Side-chain changes in a minibinder against an IS200-like transposase domain

The surface covered by this binder was made almost entirely of loops. One carried a pair of arginines followed by a proline and a methionine, another offered neighbouring valine and leucine side chains, and further arginines and the proline-rich tail completed the site. The target was a transposase IS200-like domain-containing protein from unclassified Gemmatimonadota, and the binder was a helical miniprotein of 92 residues. Every structure here was computed, and each effect on binding was estimated from the modelled interface rather than measured.

Target sequence: MPAHRIYIHLTWSTLARRPMIDVPTRAFLDEFFRRIAIQERVTIMALGFLRTHVHLLVRTAPRYDLPRLVQLLKGGSSYAASRQPANVLGLRWNREYSATSVSPRLLREPVTYIQSQSSRHPSEAIPP

Starting binder: DKIRVGVLEGGKMVKRTIDGMEFYKIFKKQLEKARKKGEKATKKLLRALGYSVFEVYNYLKKNPTPENKEGLKALQEFFRSITEKEKEYIRQ

The predicted pose of the binder on its target:
């Protein structure tokens, strides 16, 4: 069976870097992104949040349409999060995103980096 | 029950240490003034205050003392009363 080990580190921010991601919003985004990943047959290797940023490491097939994944994650989540009753101000993302390939042999470092976002950026951490 | 946050005074952003109800009163008054001047003034105000609006709102939700709950309720009711276009200016 063929094995495809394409790993992409995706990063994007909230519109104008407004601190839109609080605890309930992070919980919603985590569930939403994991549901989309299952739908798109993409594996989430790591997922981290700050109040203004998302870091996501995924494994994809070689022919997978990465812009489609990003549109589903960002467009879908801003729409769905804005309809949550407690989220009266809603959620919006900057248009841009960063996508960087990651070597399969070096996965531990980016996984650790993504999992430690709050400790690395305490001023941008989502307050418990 | 106070947060250090940017507010507009004399056309400049200055840091103030205030509670949620104080922020709500300042914000409401400034929005009412901007509305009388027109949409350009409203847009400029809301874009300038947008970060502070989110900071205060998040702070009050995170720290639900009786005083903060009063301010949060006032802000939530206010947010529901403003137009969708005004909310979009807060986000930008």
């Amino acid at each position: 069976m063929p094995a495809h080990r394409i790993y992409i580190h995706l990063t994007w921010s909230t519109l104008a870097r407004r601190p839109m991601i609080d605890v309930p919003t992070r919980a919603f985004l985590d569930e939403f992104f994991r549901r989309i990943a299952i739908q798109e047959r993409v594996t989430i290797m790591a997922l981290g949040f700050l109040r203004t940023h998302v870091h996501l490491l995924v494994r994809t097939a070689p022919r997978y349409d990465l812009p489609r994944l990003v549109q589903l994650l960002k467009g879908g989540s801003s729409y769905a999060a804005s309809r949550q009753p407690a989220n009266v101000l809603g959620l919006r993302w900057n248009r841009e995103y960063s996508a960087t390939s990651v070597s399969p042999r070096l996965l531990r470092e980016p996984v650790t980096y993504i999992q430690s976002q709050s400790s690395r950026h305490p001023s941008e951490a989502i307050p418990p | 029950d106070k947060i250090r946050v940017g507010v507009l005074e004399g056309g400049k952003m200055v840091k103030r240490t205030i509670d949620g109800m104080e922020f709500y009163k300042i914000f409401k008054k400034q929005l009412e003034k901007a509305r009388k001047k027109g949409e350009k003034a409203t847009k400029k105000l809301l874009r300038a205050l947008g970060y502070s609006v989110f900071e205060v709102y998040n702070y009050l939700k995170k720290n639900p003392t009786p005083e903060n709950k009063e301010g949060l309720k006032a802000l939530q009711e206010f947010f529901r009363s403003i137009t969708e276009k005004e909310k979009e200016y807060i986000r930008q």

At the start, binder helix 2 lay along target R18 to D22, with binder F54 resting against target R18, P19, M20 and L89. Helix 3 met target V88 and L89, and helix 4 reached target R18, M20, L89 and R92. Each candidate was a single binder mutation of the incumbent, meaning the best design so far, and was compared with it.

The first candidate, F79I in helix 3, was predicted to bind more weakly. The phenylalanine had rested on target V88 and L89, and with isoleucine the binder could not be placed reliably. The smaller side chain may have given too little cover to that patch in this background. The starting design remained the incumbent.

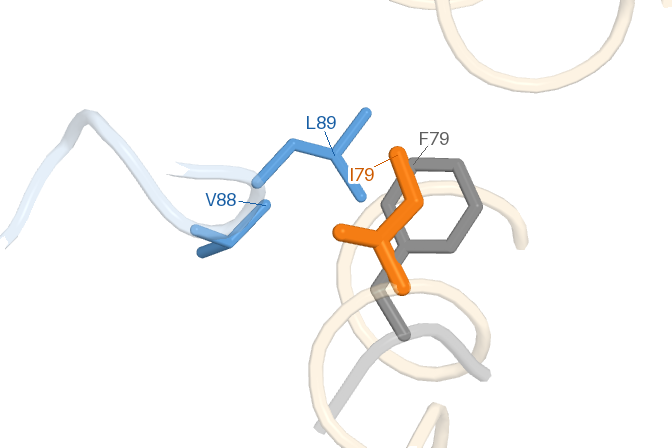
F79I overlaid on the earlier pose beside target V88 and L89, with the old side chain gray, the new one orange and target residues blue. Throughout, dashed lines are the polar contacts of just the one model drawn; the discussion ignores those that don't recur across predictions.

E55A in helix 2 was predicted to be harmful and was dropped. The glutamate had only grazed target P19 and R51, yet the alanine variant gave no dependable complex. Losing a negative charge near that arginine was a possible cause.

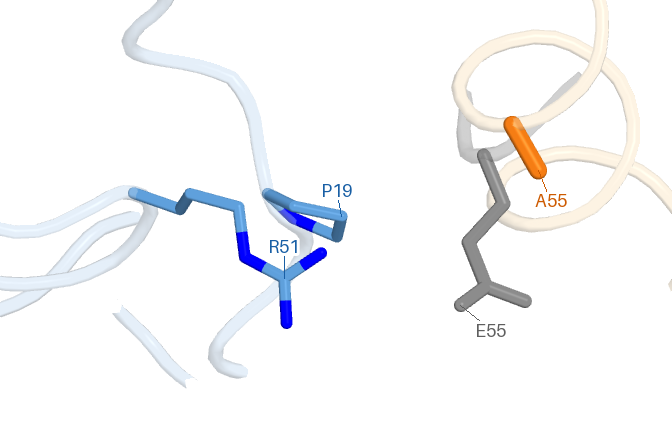
Binder E55A with target P19 and R51.

With Y57L in helix 2, predicted affinity increased greatly, and this candidate became the incumbent. The tyrosine had hydrogen bonded to the backbone of target A86 and leaned on V88, whereas leucine contacted target L89. Binder Q76 took over both former tyrosine contacts, and binder K87 also gained contact with target L89. Removing the bulky ring probably let this loop settle against more of the binder.

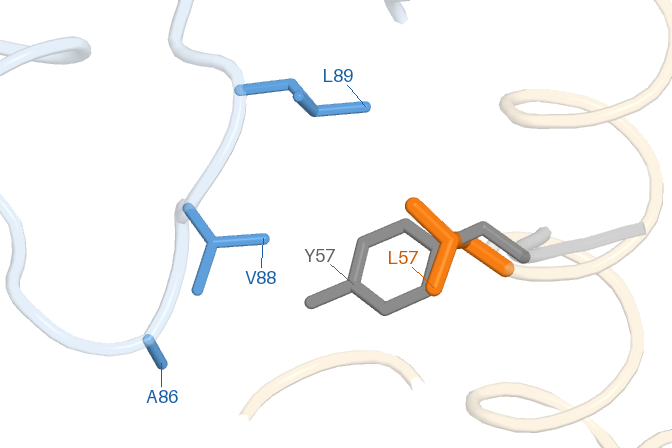
Binder Y57L with target A86, V88 and L89.

E55W decreased predicted affinity and was not kept. In the incumbent, binder E55 formed a salt bridge with target R51, while tryptophan merely lay against that arginine. The hydrogen bond from binder Y51 to target R51 and the contact between binder L57 and target L89 also disappeared. Together with the alanine result, this suggested that charge mattered more than bulk here.

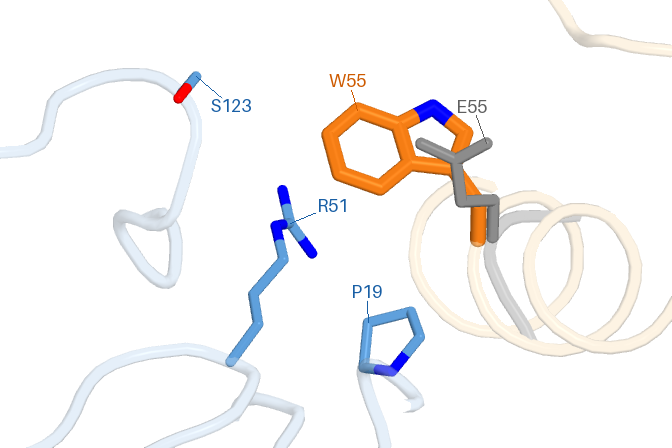
Binder E55W with target P19, R51 and S123.

R47K in helix 2 was predicted to be harmless but no improvement, so arginine stayed. Both residues hydrogen bonded to target R18 through their own backbone, which likely explained the tolerance for a similar side chain.

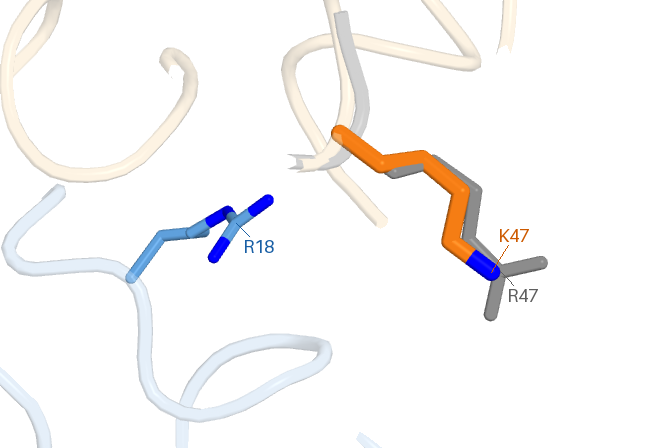
Binder R47K with target R18.

The L46E candidate, also changed in helix 2, was predicted to bind far more weakly and was set aside. The leucine had hardly reached target R18, so direct contacts did not explain why the variant lacked a reliable binding mode. A charge in place of a hydrophobic residue may have disturbed the binder's own packing.

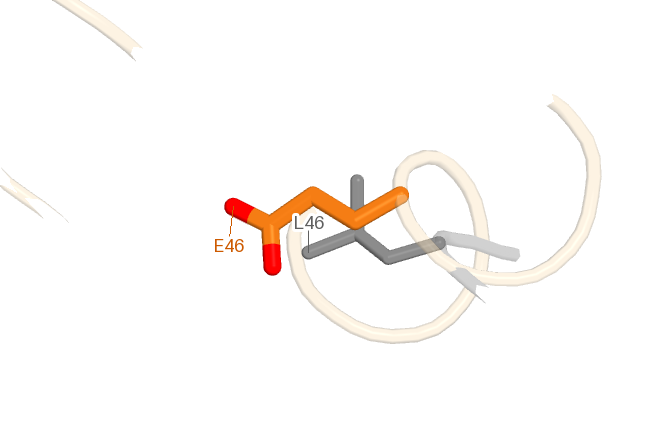
Binder L46E overlaid on the earlier pose, with no target residue near enough to draw.

F79I, now made alongside L57, was predicted to bind more tightly and was carried forward. Isoleucine kept the phenylalanine's contacts with target V88 and L89, although binder L57 lost its contact with L89. The contacts alone did not explain the gain. Since the same mutation had been unfavorable with Y57 present, the preferred shape at position 79 apparently depended on what else met this loop.

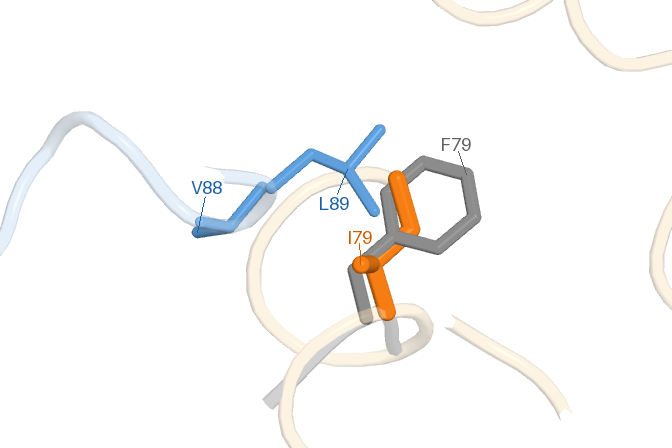
Binder F79I in the L57 background, with target V88 and L89.

Predicted affinity decreased with R91V in helix 4, and the incumbent stood. The arginine had lain against target M20 and R92 and hydrogen bonded to the backbone of L89. Valine touched target L15 and M20 but lost that bond. The arginine's reach and hydrogen bonding seemed to outweigh the cost of sitting near the like charge of target R92.

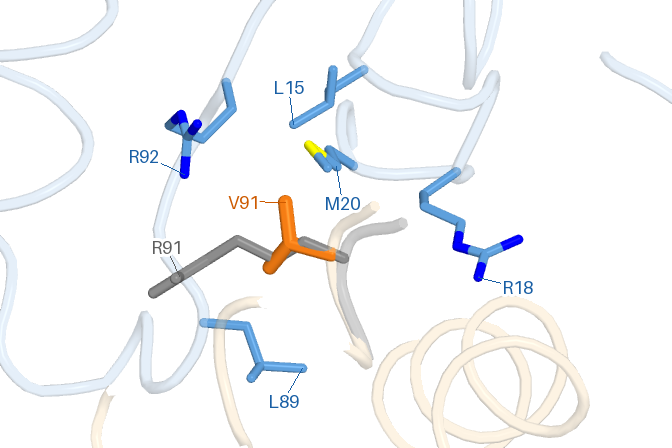
Binder R91V with target L15, R18, M20, L89 and R92.

R91D was predicted to be very harmful and was also rejected. An acid might have been expected to pair with target R92, but no trustworthy complex emerged. Like valine, aspartate is short and has no side-chain donor for a backbone carbonyl, and it also offers little nonpolar surface to target M20, which could account for the larger loss.

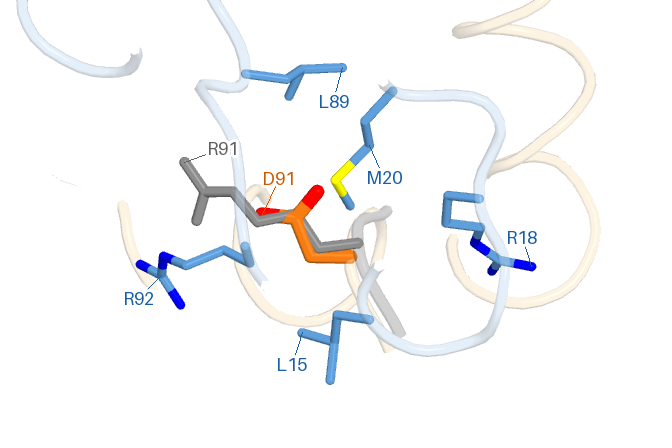
Binder R91D overlaid on the earlier pose, with target L15, R18, M20, L89 and R92.

N58Y in helix 2 was predicted to weaken binding, so asparagine was retained. It had hydrogen bonded to the backbone of target P19 and touched D22. Tyrosine contacted target D22, R51 and P127 and bonded to the backbone of A125 instead. Binder Y51 gained contact with target R18 but lost its bond to R51, and binder K62 let go of target P128. The ring's wider reach apparently did not repay the lost P19 bond and the disturbed neighbours.

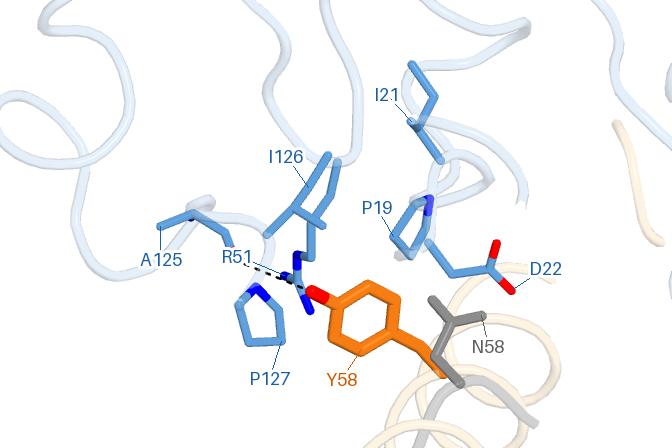
Binder N58Y with target residues including P19, D22, R51, A125 and P127.

T83S, in the loop between helices 3 and 4, left predicted affinity essentially unchanged and was not adopted. Neither residue made a consistent target contact. Binder K62 stopped packing against target P128, at no evident cost.

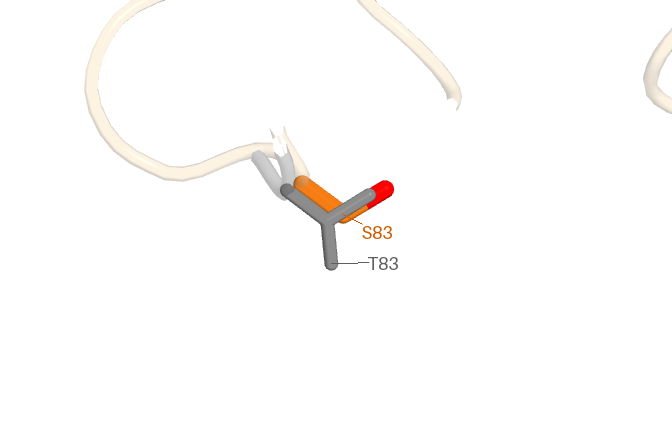
Binder T83S, with no target residue within drawing distance.

The Y51Q candidate was predicted to bind about as tightly as the incumbent, which stayed in place. At this helix 2 position, glutamine preserved the contact with target P19 but not the hydrogen bond to target R51, suggesting that the bond contributed little.

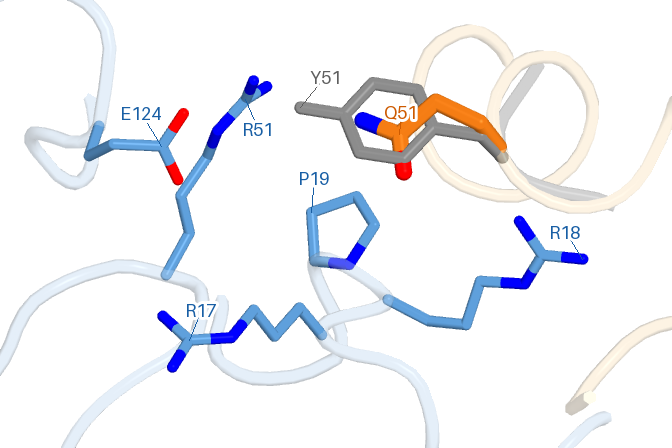
Binder Y51Q with target R17, R18, P19, R51 and E124.

Y89F in helix 4 was predicted to be neutral, and tyrosine remained. Either ring only brushed target R18, so the hydroxyl probably had no job at the interface.

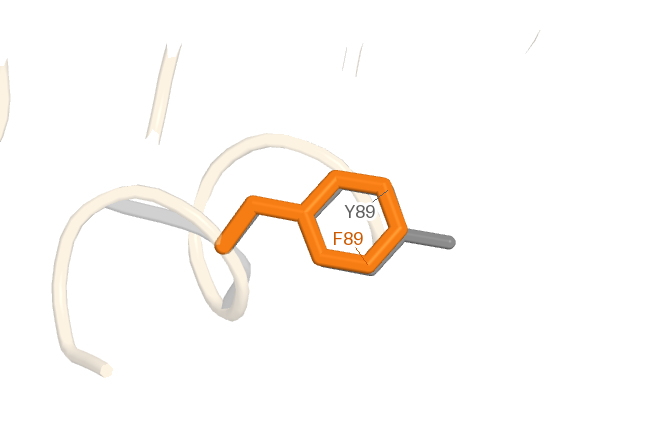
Binder Y89F, with no target residue close enough to appear.

With K87W in helix 4, predicted affinity fell sharply, and the mutation was discarded. The lysine had rested against target L89, presumably through its aliphatic stem, while the tryptophan variant could not be positioned with confidence. A large, rigid ring may not have fitted where a flexible chain did.

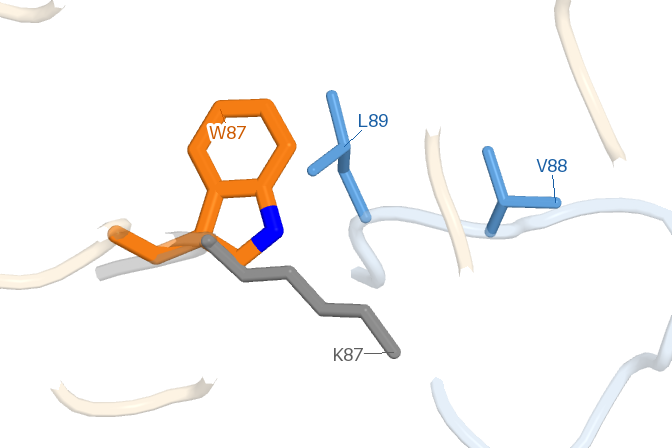
Binder K87W overlaid on the earlier pose, with target V88 and L89.

K62E in helix 2 was predicted to bind far more tightly and became the incumbent. The lysine had touched target P127 and P128 and hydrogen bonded to the P128 backbone. Glutamate kept the P127 contact, formed a salt bridge with target R51, and both touched target V23 and bonded to its backbone. Binder N58 gained contact with target R51, while binder Y51 and E55 lost their hydrogen bond and salt bridge to it. The carboxylate probably suited this spot because it could engage the arginine and a backbone amide together.

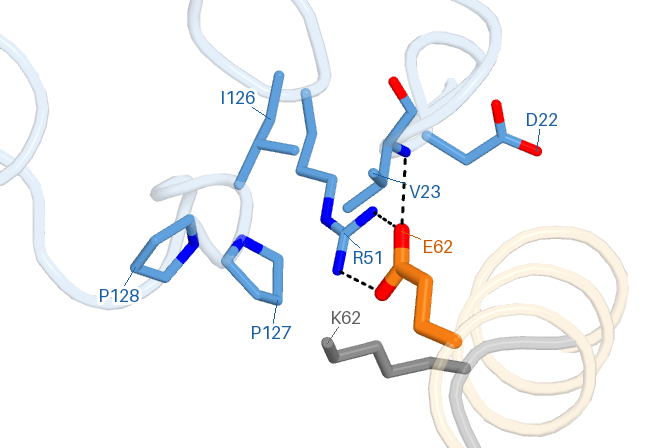
Binder K62E with target D22, V23, R51, I126, P127 and P128.

I79V caused a large decrease in predicted affinity and was not kept. Valine still met target V88 and L89, and the only contact lost was between binder Q92 and target L15. That did not readily explain so large an effect, though removing one carbon may have loosened the fit against the loop.

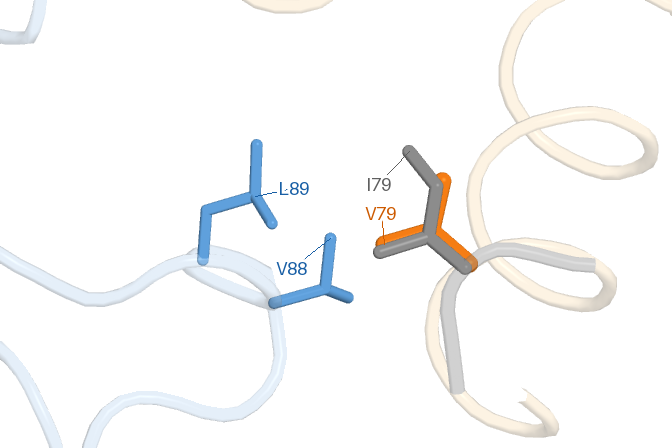
Binder I79V with target V88 and L89.

The best design overall combined Y57L, F79I and K62E. It had a confidently modelled interface and was predicted to bind far more tightly than the start.

Final binder: DKIRVGVLEGGKMVKRTIDGMEFYKIFKKQLEKARKKGEKATKKLLRALGYSVFEVLNYLKENPTPENKEGLKALQEFIRSITEKEKEYIRQ

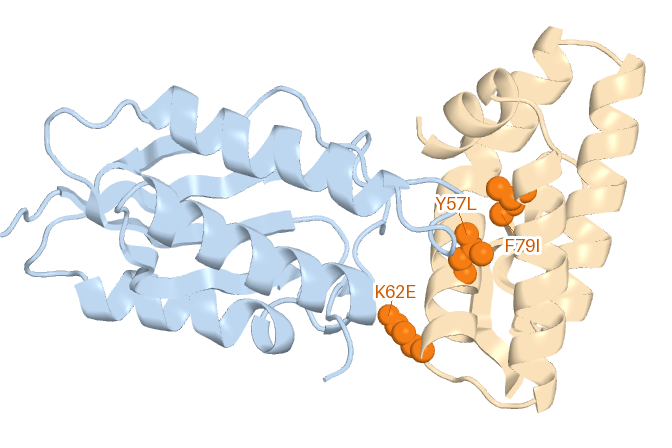
The whole final complex, with the target pale blue, the binder pale orange and the side chains from Y57L, F79I and K62E as orange spheres.

Around target V88 and L89, the predictions favored closely fitted nonpolar side chains: leucine at binder position 57 and, with that in place, isoleucine at 79 over either phenylalanine or valine. Binder Q76, R80 and K87 also lined this loop, and R91 supplied a long hydrogen-bond donor to its backbone, near the salt bridge from binder E88 to target R92. Along target R18 to M20, the best model used the ring of binder F54, the small amide of N58, and backbone bonds from positions 47 and 90. Near target R51, the predictions favored glutamate at binder position 62, and at 55 in the backgrounds tested, while binder K61 paired with target D22.

Binder positions 47, 51, 83 and 89 tolerated the substitutions tried. The predictions argued against large aromatic rings at 57, 58 and 87, a short side chain at 91, especially an acidic one, and a negative charge in place of L46.